The starting design was a 126-residue nanobody set against a largely helical surface of a DNA-binding protein from Fusobacterium. Residues are numbered sequentially along each chain, without an antibody numbering scheme. All structures and outcomes here are model predictions, not experimental results.

Target: MDNKNKRSGRKTGKITVGMNHEEYIFYKLSRLSKVDKKLARAMVRDLGVWTSPKKAAAYLTKYVSTIYEKINSKEIFAKKVGNKYLILTESLVLLLEGIDN

Starting nanobody: QVQLVESGGGLVQAGGSLRLSCAASGNISSLGIVGWYRQTPGSQRELVATIFVRGGIFAGNTNYVDSVKGRFTISGDNAKNTVYLQMSSLKPEDTAVYYCNLVNYYVGLGDSEDYWGQGTQVTVSS

The two are predicted to dock like this:
Amino acid sequence: MDNKNKRSGRKTGKITVGMNHEEYIFYKLSRLSKVDKKLARAMVRDLGVWTSPKKAAAYLTKYVSTIYEKINSKEIFAKKVGNKYLILTESLVLLLEGIDN
Amino acid sequence: QVQLVESGGGLVQAGGSLRLSCAASGNISSLGIVGWYRQTPGSQRELVATIFVRGGIFAGNTNYVDSVKGRFTISGDNAKNTVYLQMSSLKPEDTAVYYCNLVNYYVGLGDSEDYWGQGTQVTVSS
Repeated sequence: MDNKNKRSGRKTGKITVGMNHEEYIFYKLSRLSKVDKKLARAMVRDLGVWTSPKKAAAYLTKYVSTIYEKINSKEIFAKKVGNKYLILTESLVLLLEGIDN
Repeated sequence: QVQLVESGGGLVQAGGSLRLSCAASGNISSLGIVGWYRQTPGSQRELVATIFVRGGIFAGNTNYVDSVKGRFTISGDNAKNTVYLQMSSLKPEDTAVYYCNLVNYYVGLGDSEDYWGQGTQVTVSS
């Protein structure tokens, strides 16, 4: 357990264990603070409802590879349309450091 | 606007059963989450069970915390706009005020509305 106590995953509740990806994302979004909800709305205003990994990376000042990593780890919500990913913009708020509950 | 009214709490012996009801009035969005929470004095509310709203009805998946899994069942009656928590094999540690919560989620707007009922007391004696 030595490294688990340092993670943001220190939450004690286990209800999310049974959730599929979509349910997990919307559960997390439903629990955002008022400040983080305002941030999510600002992101949607700035990027549109759906955005690309390239645009998301530029907006967050991250490498595009980081965005693909977060898609693959299911930390954000994205759909594949053809050979491209469309990211649900509001789910990007879940990547920001210091976001609690 | 949504209003939530819980009912069905009371005093019950350990091993007994209760069914809580959460009657919703008002507009339920096409996507949402109904949760039952419980709270003991001096502690924060803890989530116990969820049912997802899809297509404006209680038809989504259900989820439970480990401590109630197999004993509690969350369900919905869409005709009555009501969510139930069927509690079986009740233990003294299940004693709490139980609250119903609804979140109406507006996909694409980055926004949601959060509603709470008044709570209903469940007391499990040994």

The binder's framework and CDR2 covered target I15, M19, E23 and Y27, with a salt bridge from binder R54 to target E22. In CDR3, Y105 lay against target F26 and L29 and hydrogen-bonded to E90, as did the backbones of binder G108 and G110. Binder D111 paired with target R41. Each step was built on the best design so far, called the reference.

With F to R at position 52 and Y to R at position 105 in place, predicted binding fell sharply. Binder F52 had rested on target M19 and E23, and Y105 on F26, L29 and E90. Trading both rings for flexible, charged chains left no reliable pose, so the new contacts could not be read.

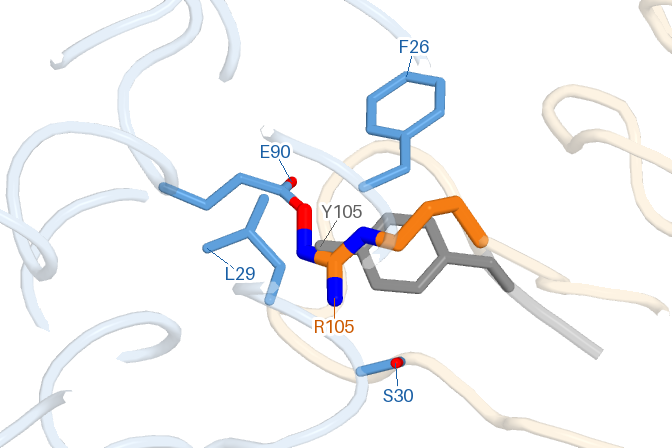
Y to R at position 105 near target F26, L29, S30 and E90, with the old side chain gray, the new one orange and target residues blue. Dashes in these pictures mark polar contacts in a single prediction; only those that persist from model to model count as bonds in the text.

The binder with T to M at position 50 was expected to bind more avidly than the reference. In CDR2, threonine had reached only target I15, whereas methionine also met M19 and Y27. Its longer, nonpolar chain probably filled this hydrophobic patch better. Binder N63 also gained a hydrogen bond to the backbone of target I15. This design became the reference.

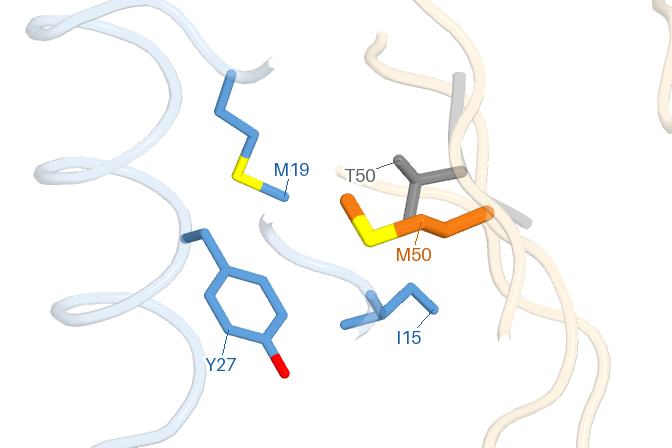
T to M at position 50, with target I15, M19 and Y27.

For Y to A at position 105, the computed verdict was strongly unfavorable. Alanine still touched target F26 but lost L29 and the hydrogen bond to E90. Tyrosine evidently served two purposes, covering nonpolar surface with its ring and engaging the acid with its hydroxyl.

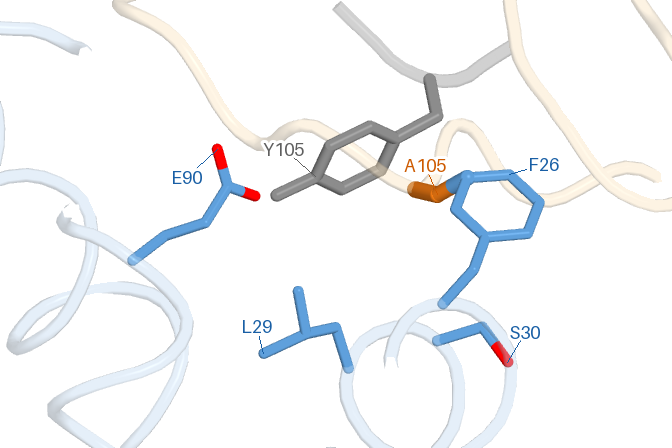
Y to A at position 105, with target F26, L29, S30 and E90.

With G to A at position 32, I to N at position 57 and V to I at position 107, the binder likely ranked above the reference. At 107 in CDR3, valine's contact with target L88 gave way to isoleucine's with F26. Position 32 lost a glancing touch on F26, and 57 had no lasting contact either way. Better nonpolar fit at 107 was plausible but untested alone. All three substitutions were carried forward.

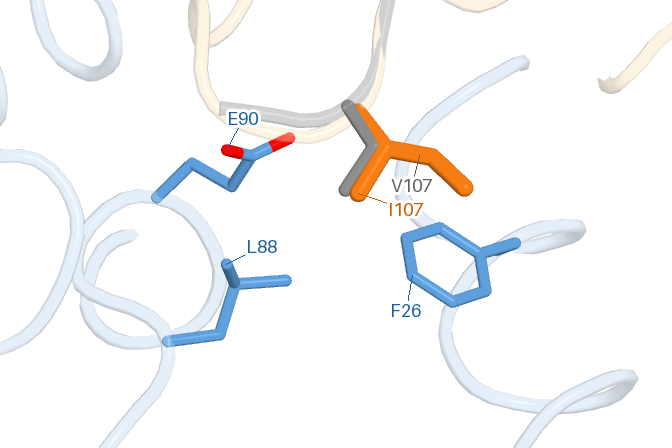
V to I at position 107, with target F26, L88 and E90.

All told, the variant with R to K at position 54, G to Q at position 110 and D to Y at position 111 was predicted to bind far more weakly. Binder Q110 reached target A40, R41, V44 and E90, but K54 and Y111 lost the salt bridges to E22 and R41. The added surface apparently could not make up for the lost charge pairs.

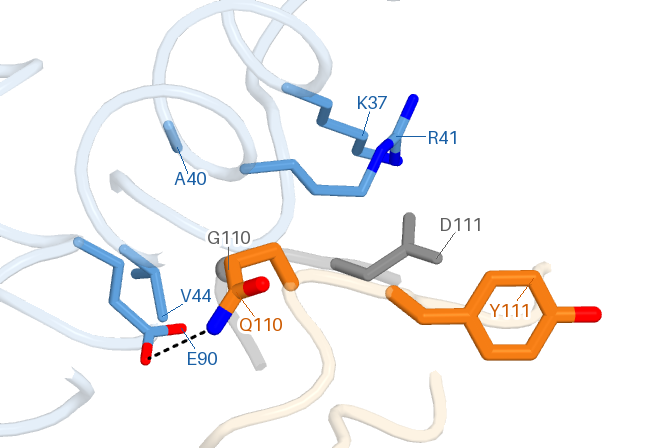
G to Q at position 110 and D to Y at position 111, with target K37, A40, R41, V44 and E90.

Against the reference, G to N at position 55 with E to D at position 113 was modelled as stronger. Neither binder position, in CDR2 and CDR3 respectively, held a steady contact before or after, so the contacts did not explain the gain. Both substitutions entered the reference.

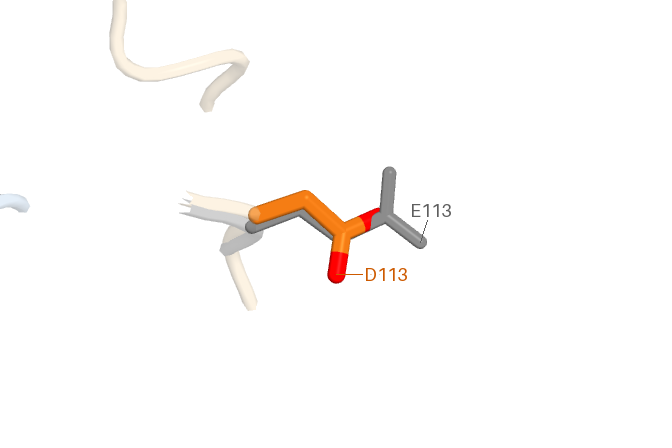
E to D at position 113, with no target residue near enough to draw.

With R to G at position 54 and I to L at position 107 in place, predicted binding fell. Glycine gave up the salt bridge to target E22. Leucine kept F26 and added L88, but binder Y105 lost touch with F26. Either substitution could have been responsible.

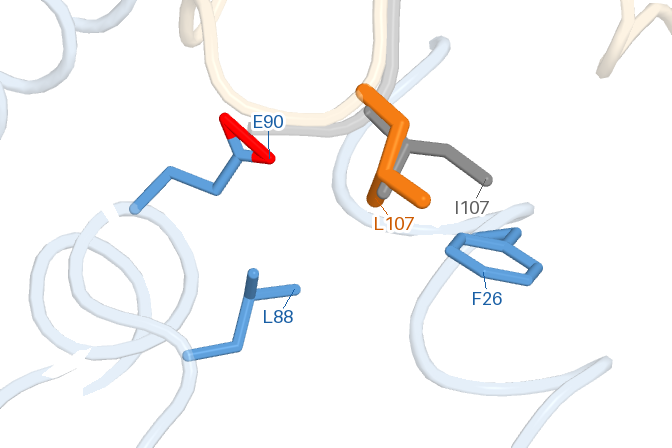
I to L at position 107, with target F26, L88 and E90.

The binder with F to L at position 52, V to Y at position 103 and Y to Q at position 105 was expected to bind much less avidly. Binder Y103 took up target F26, L29 and the bond to E90, while Q105 kept only F26 and L52 merely grazed E22 and E23. The pose moved, and binder N63 lost its bonds to the backbone of target I15 and V17. A relocated tyrosine did not rescue this combination.

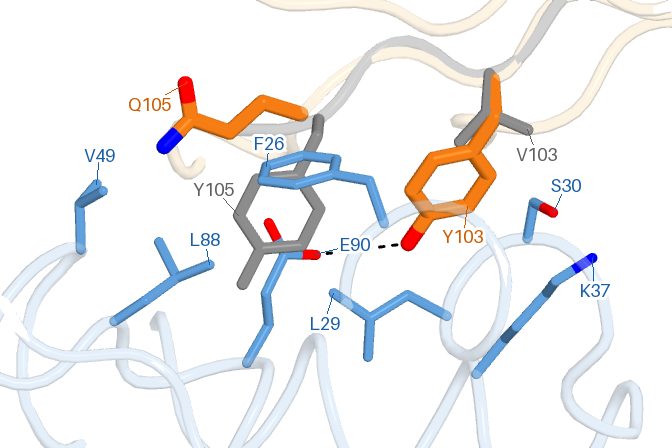
V to Y at position 103 and Y to Q at position 105, old binder overlaid on the new pose, with target F26, L29, K37 and E90.

For F to M at position 52 with I to L at position 107, the computed verdict was unfavorable. Binder M52 kept target E23 but not M19, and L107 again added L88. Binder Y37 lost its hydrogen bond to target R31, and N63 its bonds to the target backbone. These losses may have outweighed new contacts, including a salt bridge from binder D114 to R31.

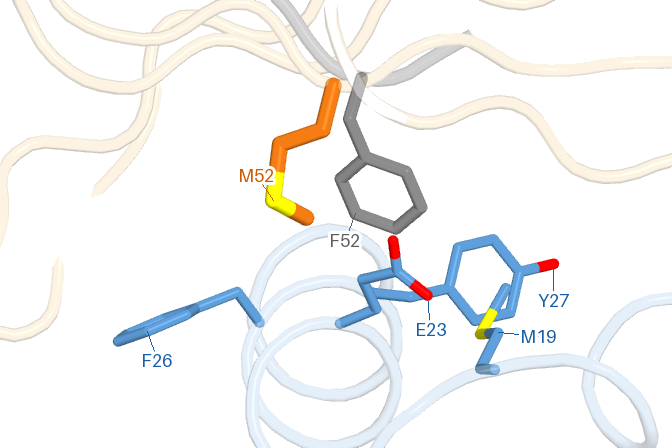
F to M at position 52, with target M19, E23, F26 and Y27.

With R to Y at position 54, G to E at position 110 and D to N at position 111, the binder likely ranked far below the reference. Binder Y54 exchanged the salt bridge with target E22 for a hydrogen bond to E23. E110 met target A40, R41 and V44 but lost the backbone bond to E90. Neutral N111 gave up aspartate's salt bridges, which by now involved both K37 and R41. Moving the acid one position along seemed a poor replacement.

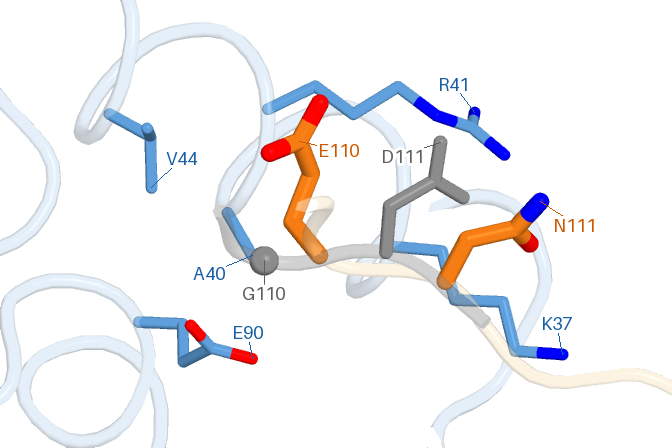
G to E at position 110 and D to N at position 111, with target K37, A40, R41, V44 and E90.

All told, the variant with Y to I at position 105 and G to I at position 108 was predicted to bind far more weakly. Binder I105 retained only target F26, and I108 just brushed V44 and V49. Both positions lost their hydrogen bonds to E90, and the binder shifted. Hydrophobic bulk alone appeared not to suit this site.

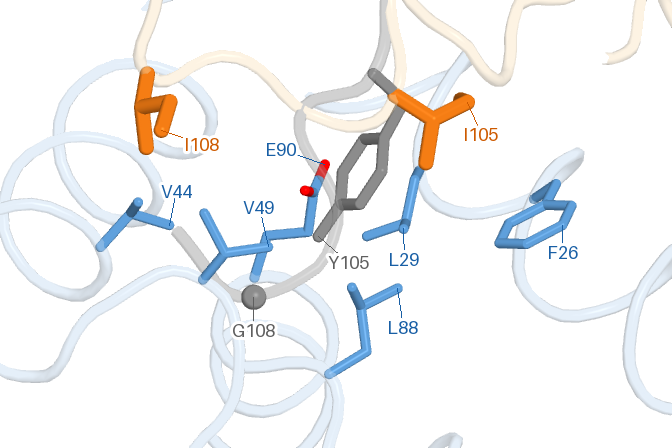
Y to I at position 105 and G to I at position 108, old binder overlaid on the new pose, with target F26, V44, V49 and E90.

Against the reference, G to R at position 108 with S to D at position 112 was modelled as much weaker. Binder D112 replaced a backbone hydrogen bond to target K37 with a salt bridge. However, R108 only skimmed V49, and both it and binder G110 lost their backbone bonds to E90. Glycine's flexibility may have been what let the loop approach that acid.

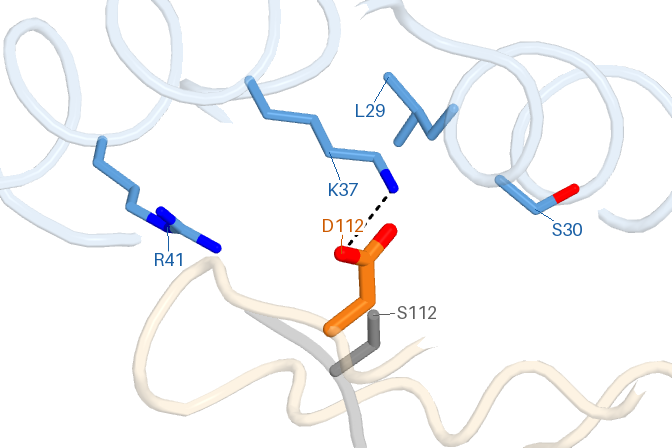
S to D at position 112, with target L29, S30, K37 and R41.

With D to N at position 111 and S to D at position 112 in place, predicted binding fell. Binder N111 still lay against target R41 but formed no salt bridge, while D112 paired with K37 alone. The acid seemed better placed at 111, where it reached both basic residues. The milder loss than in the previous step also cast suspicion on arginine at 108.

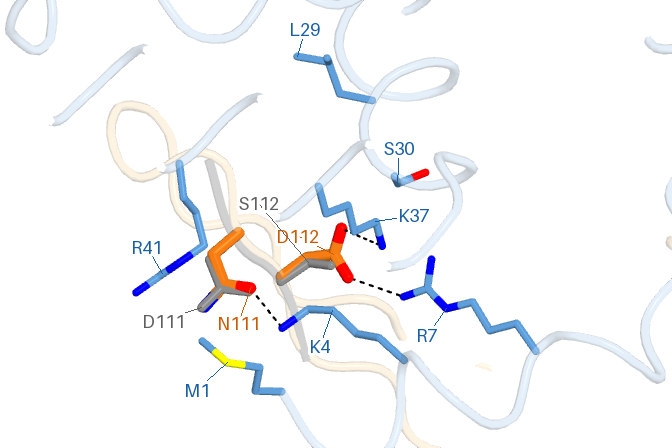
D to N at position 111 and S to D at position 112, old binder overlaid on the new pose, with target S30, K37 and R41.

The binder with R to N at position 54, Y to K at position 105 and D to A at position 111 was expected to bind much less avidly. Binder N54 and A111 lost their salt bridges and all steady contact, and K105 touched only target F26 despite a charge complementary to E90. The pose changed, probably because several anchors went at once.

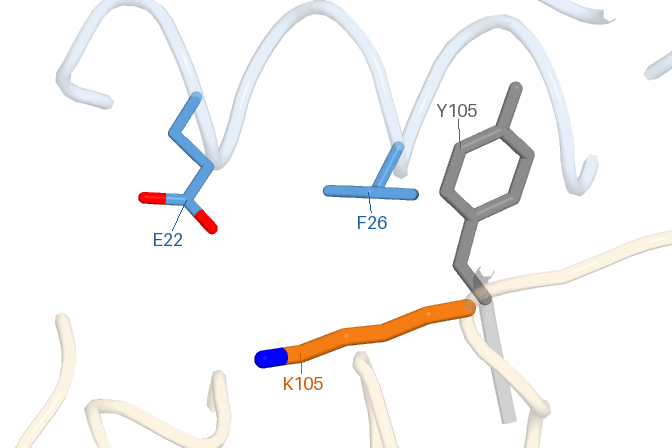
Y to K at position 105, old binder overlaid on the new pose, with target E22 and F26.

For F to P at position 52, I to K at position 107 and G to N at position 110, the computed verdict was strongly unfavorable. The original residues had engaged target M19 and E23, F26, and E90, respectively. The variant could not be placed reliably. Proline's rigidity or a charge beside F26 might have contributed.

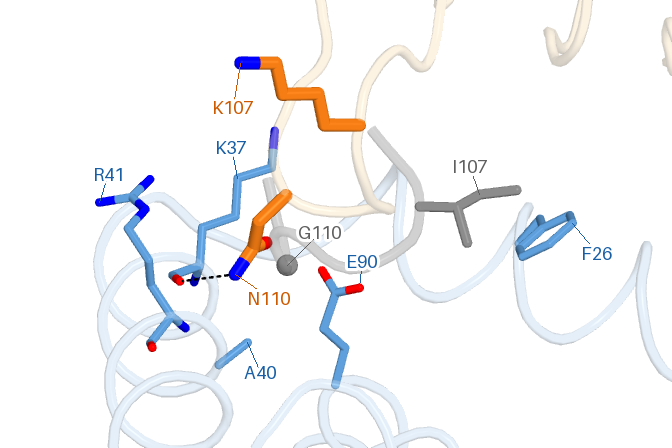
I to K at position 107 and G to N at position 110, with target F26, K37, A40, R41 and E90.

With I to T at position 33 and G to Y at position 110, the binder likely ranked far below the reference. In CDR1, T33 traded faint contacts for a hydrogen bond to target R31, while binder Y37 lost its own. Y110 lay against target R41, V44 and E90, but the backbone bonds from 108 and 110 to E90 disappeared. The ring may have crowded the loop.

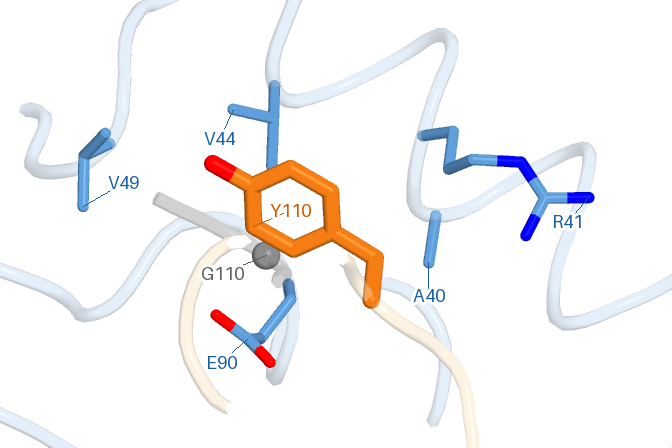
G to Y at position 110, with target A40, R41, V44, V49 and E90.

All told, the variant with F to Q at position 52 was predicted to bind about the same. Glutamine lost target M19 but stayed against E23 and hydrogen-bonded to its backbone. The polar gain perhaps offset the nonpolar loss, suggesting that a ring was dispensable here. The reference kept phenylalanine.

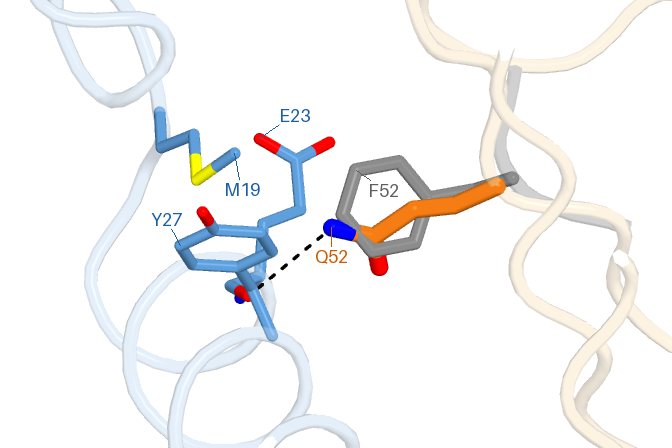
F to Q at position 52, with target M19, E23 and Y27.

Against the reference, I to L at position 107 was modelled as weaker. Leucine added target L88 to F26, but binder Y105 lost its contact with F26. Leucine's different branching may have disturbed the neighboring tyrosine. This substitution alone could thus account for the earlier declines in which it accompanied G54 or M52.

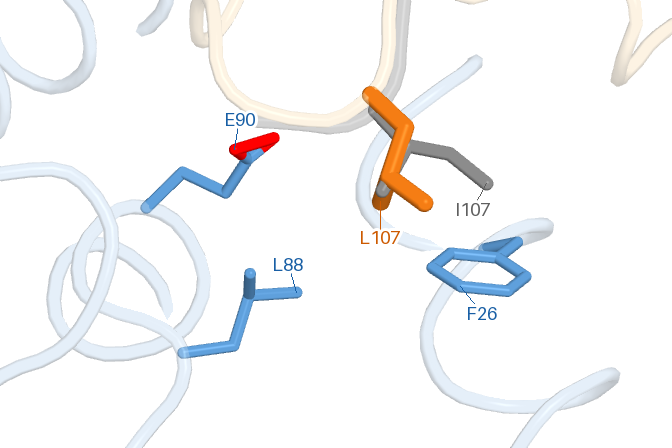
I to L at position 107, with target F26, L88 and E90.

With F to W at position 52 and Y to R at position 105 in place, predicted binding fell. Binder W52 left target M19 but kept E23 and reached F26 and Y27. R105 lost F26, yet hydrogen-bonded to the backbone of L29 and formed a salt bridge with E90. Keeping hold of L29 and E90 may explain why the loss was milder than with alanine.

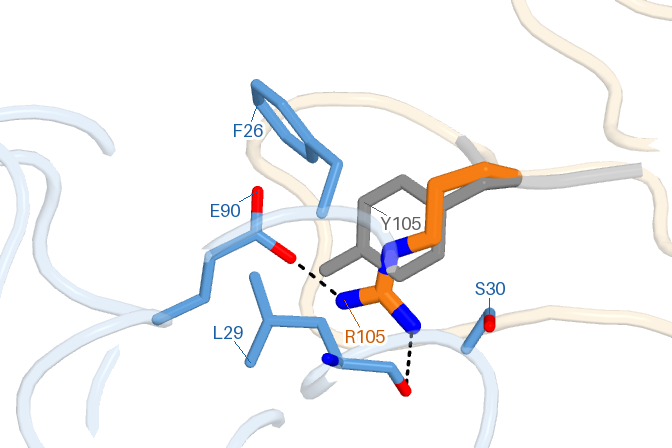
Y to R at position 105, with target F26, L29, S30 and E90.

The best design overall was the reference set in the sixth step, predicted to bind far better than the start and with a confidently modelled interface. It carried A32, M50, N55, N57, I107 and D113.

Final nanobody: QVQLVESGGGLVQAGGSLRLSCAASGNISSLAIVGWYRQTPGSQRELVAMIFVRNGNFAGNTNYVDSVKGRFTISGDNAKNTVYLQMSSLKPEDTAVYYCNLVNYYIGLGDSDDYWGQGTQVTVSS

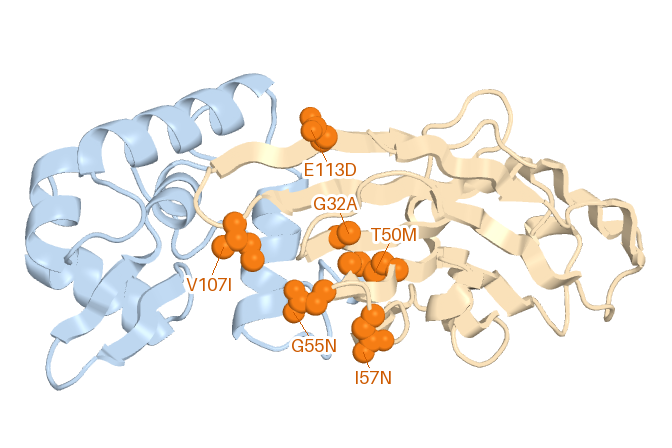
The final complex, with the target pale blue, the binder pale orange and side chains that differ from the start as orange spheres.

For this target, the predictions favored a long nonpolar side chain at binder position 50 to cover target I15, M19 and Y27, and tyrosine at 105 to span F26 and L29 while bonding to E90. Beside it, isoleucine at 107 was preferred to leucine. Position 52 accepted phenylalanine or glutamine against target E23, and binder N63 bonded to the nearby target backbone.

On evidence from combined substitutions, the predictions also favored glycines at 108 and 110 for backbone bonds to target E90, and aspartate at 111 facing K37 and R41. Binder R54 paired with target E22, though its own contribution was never isolated. They argued against replacing Y105, enlarging those glycines or neutralizing D111, even when the change brought new contacts.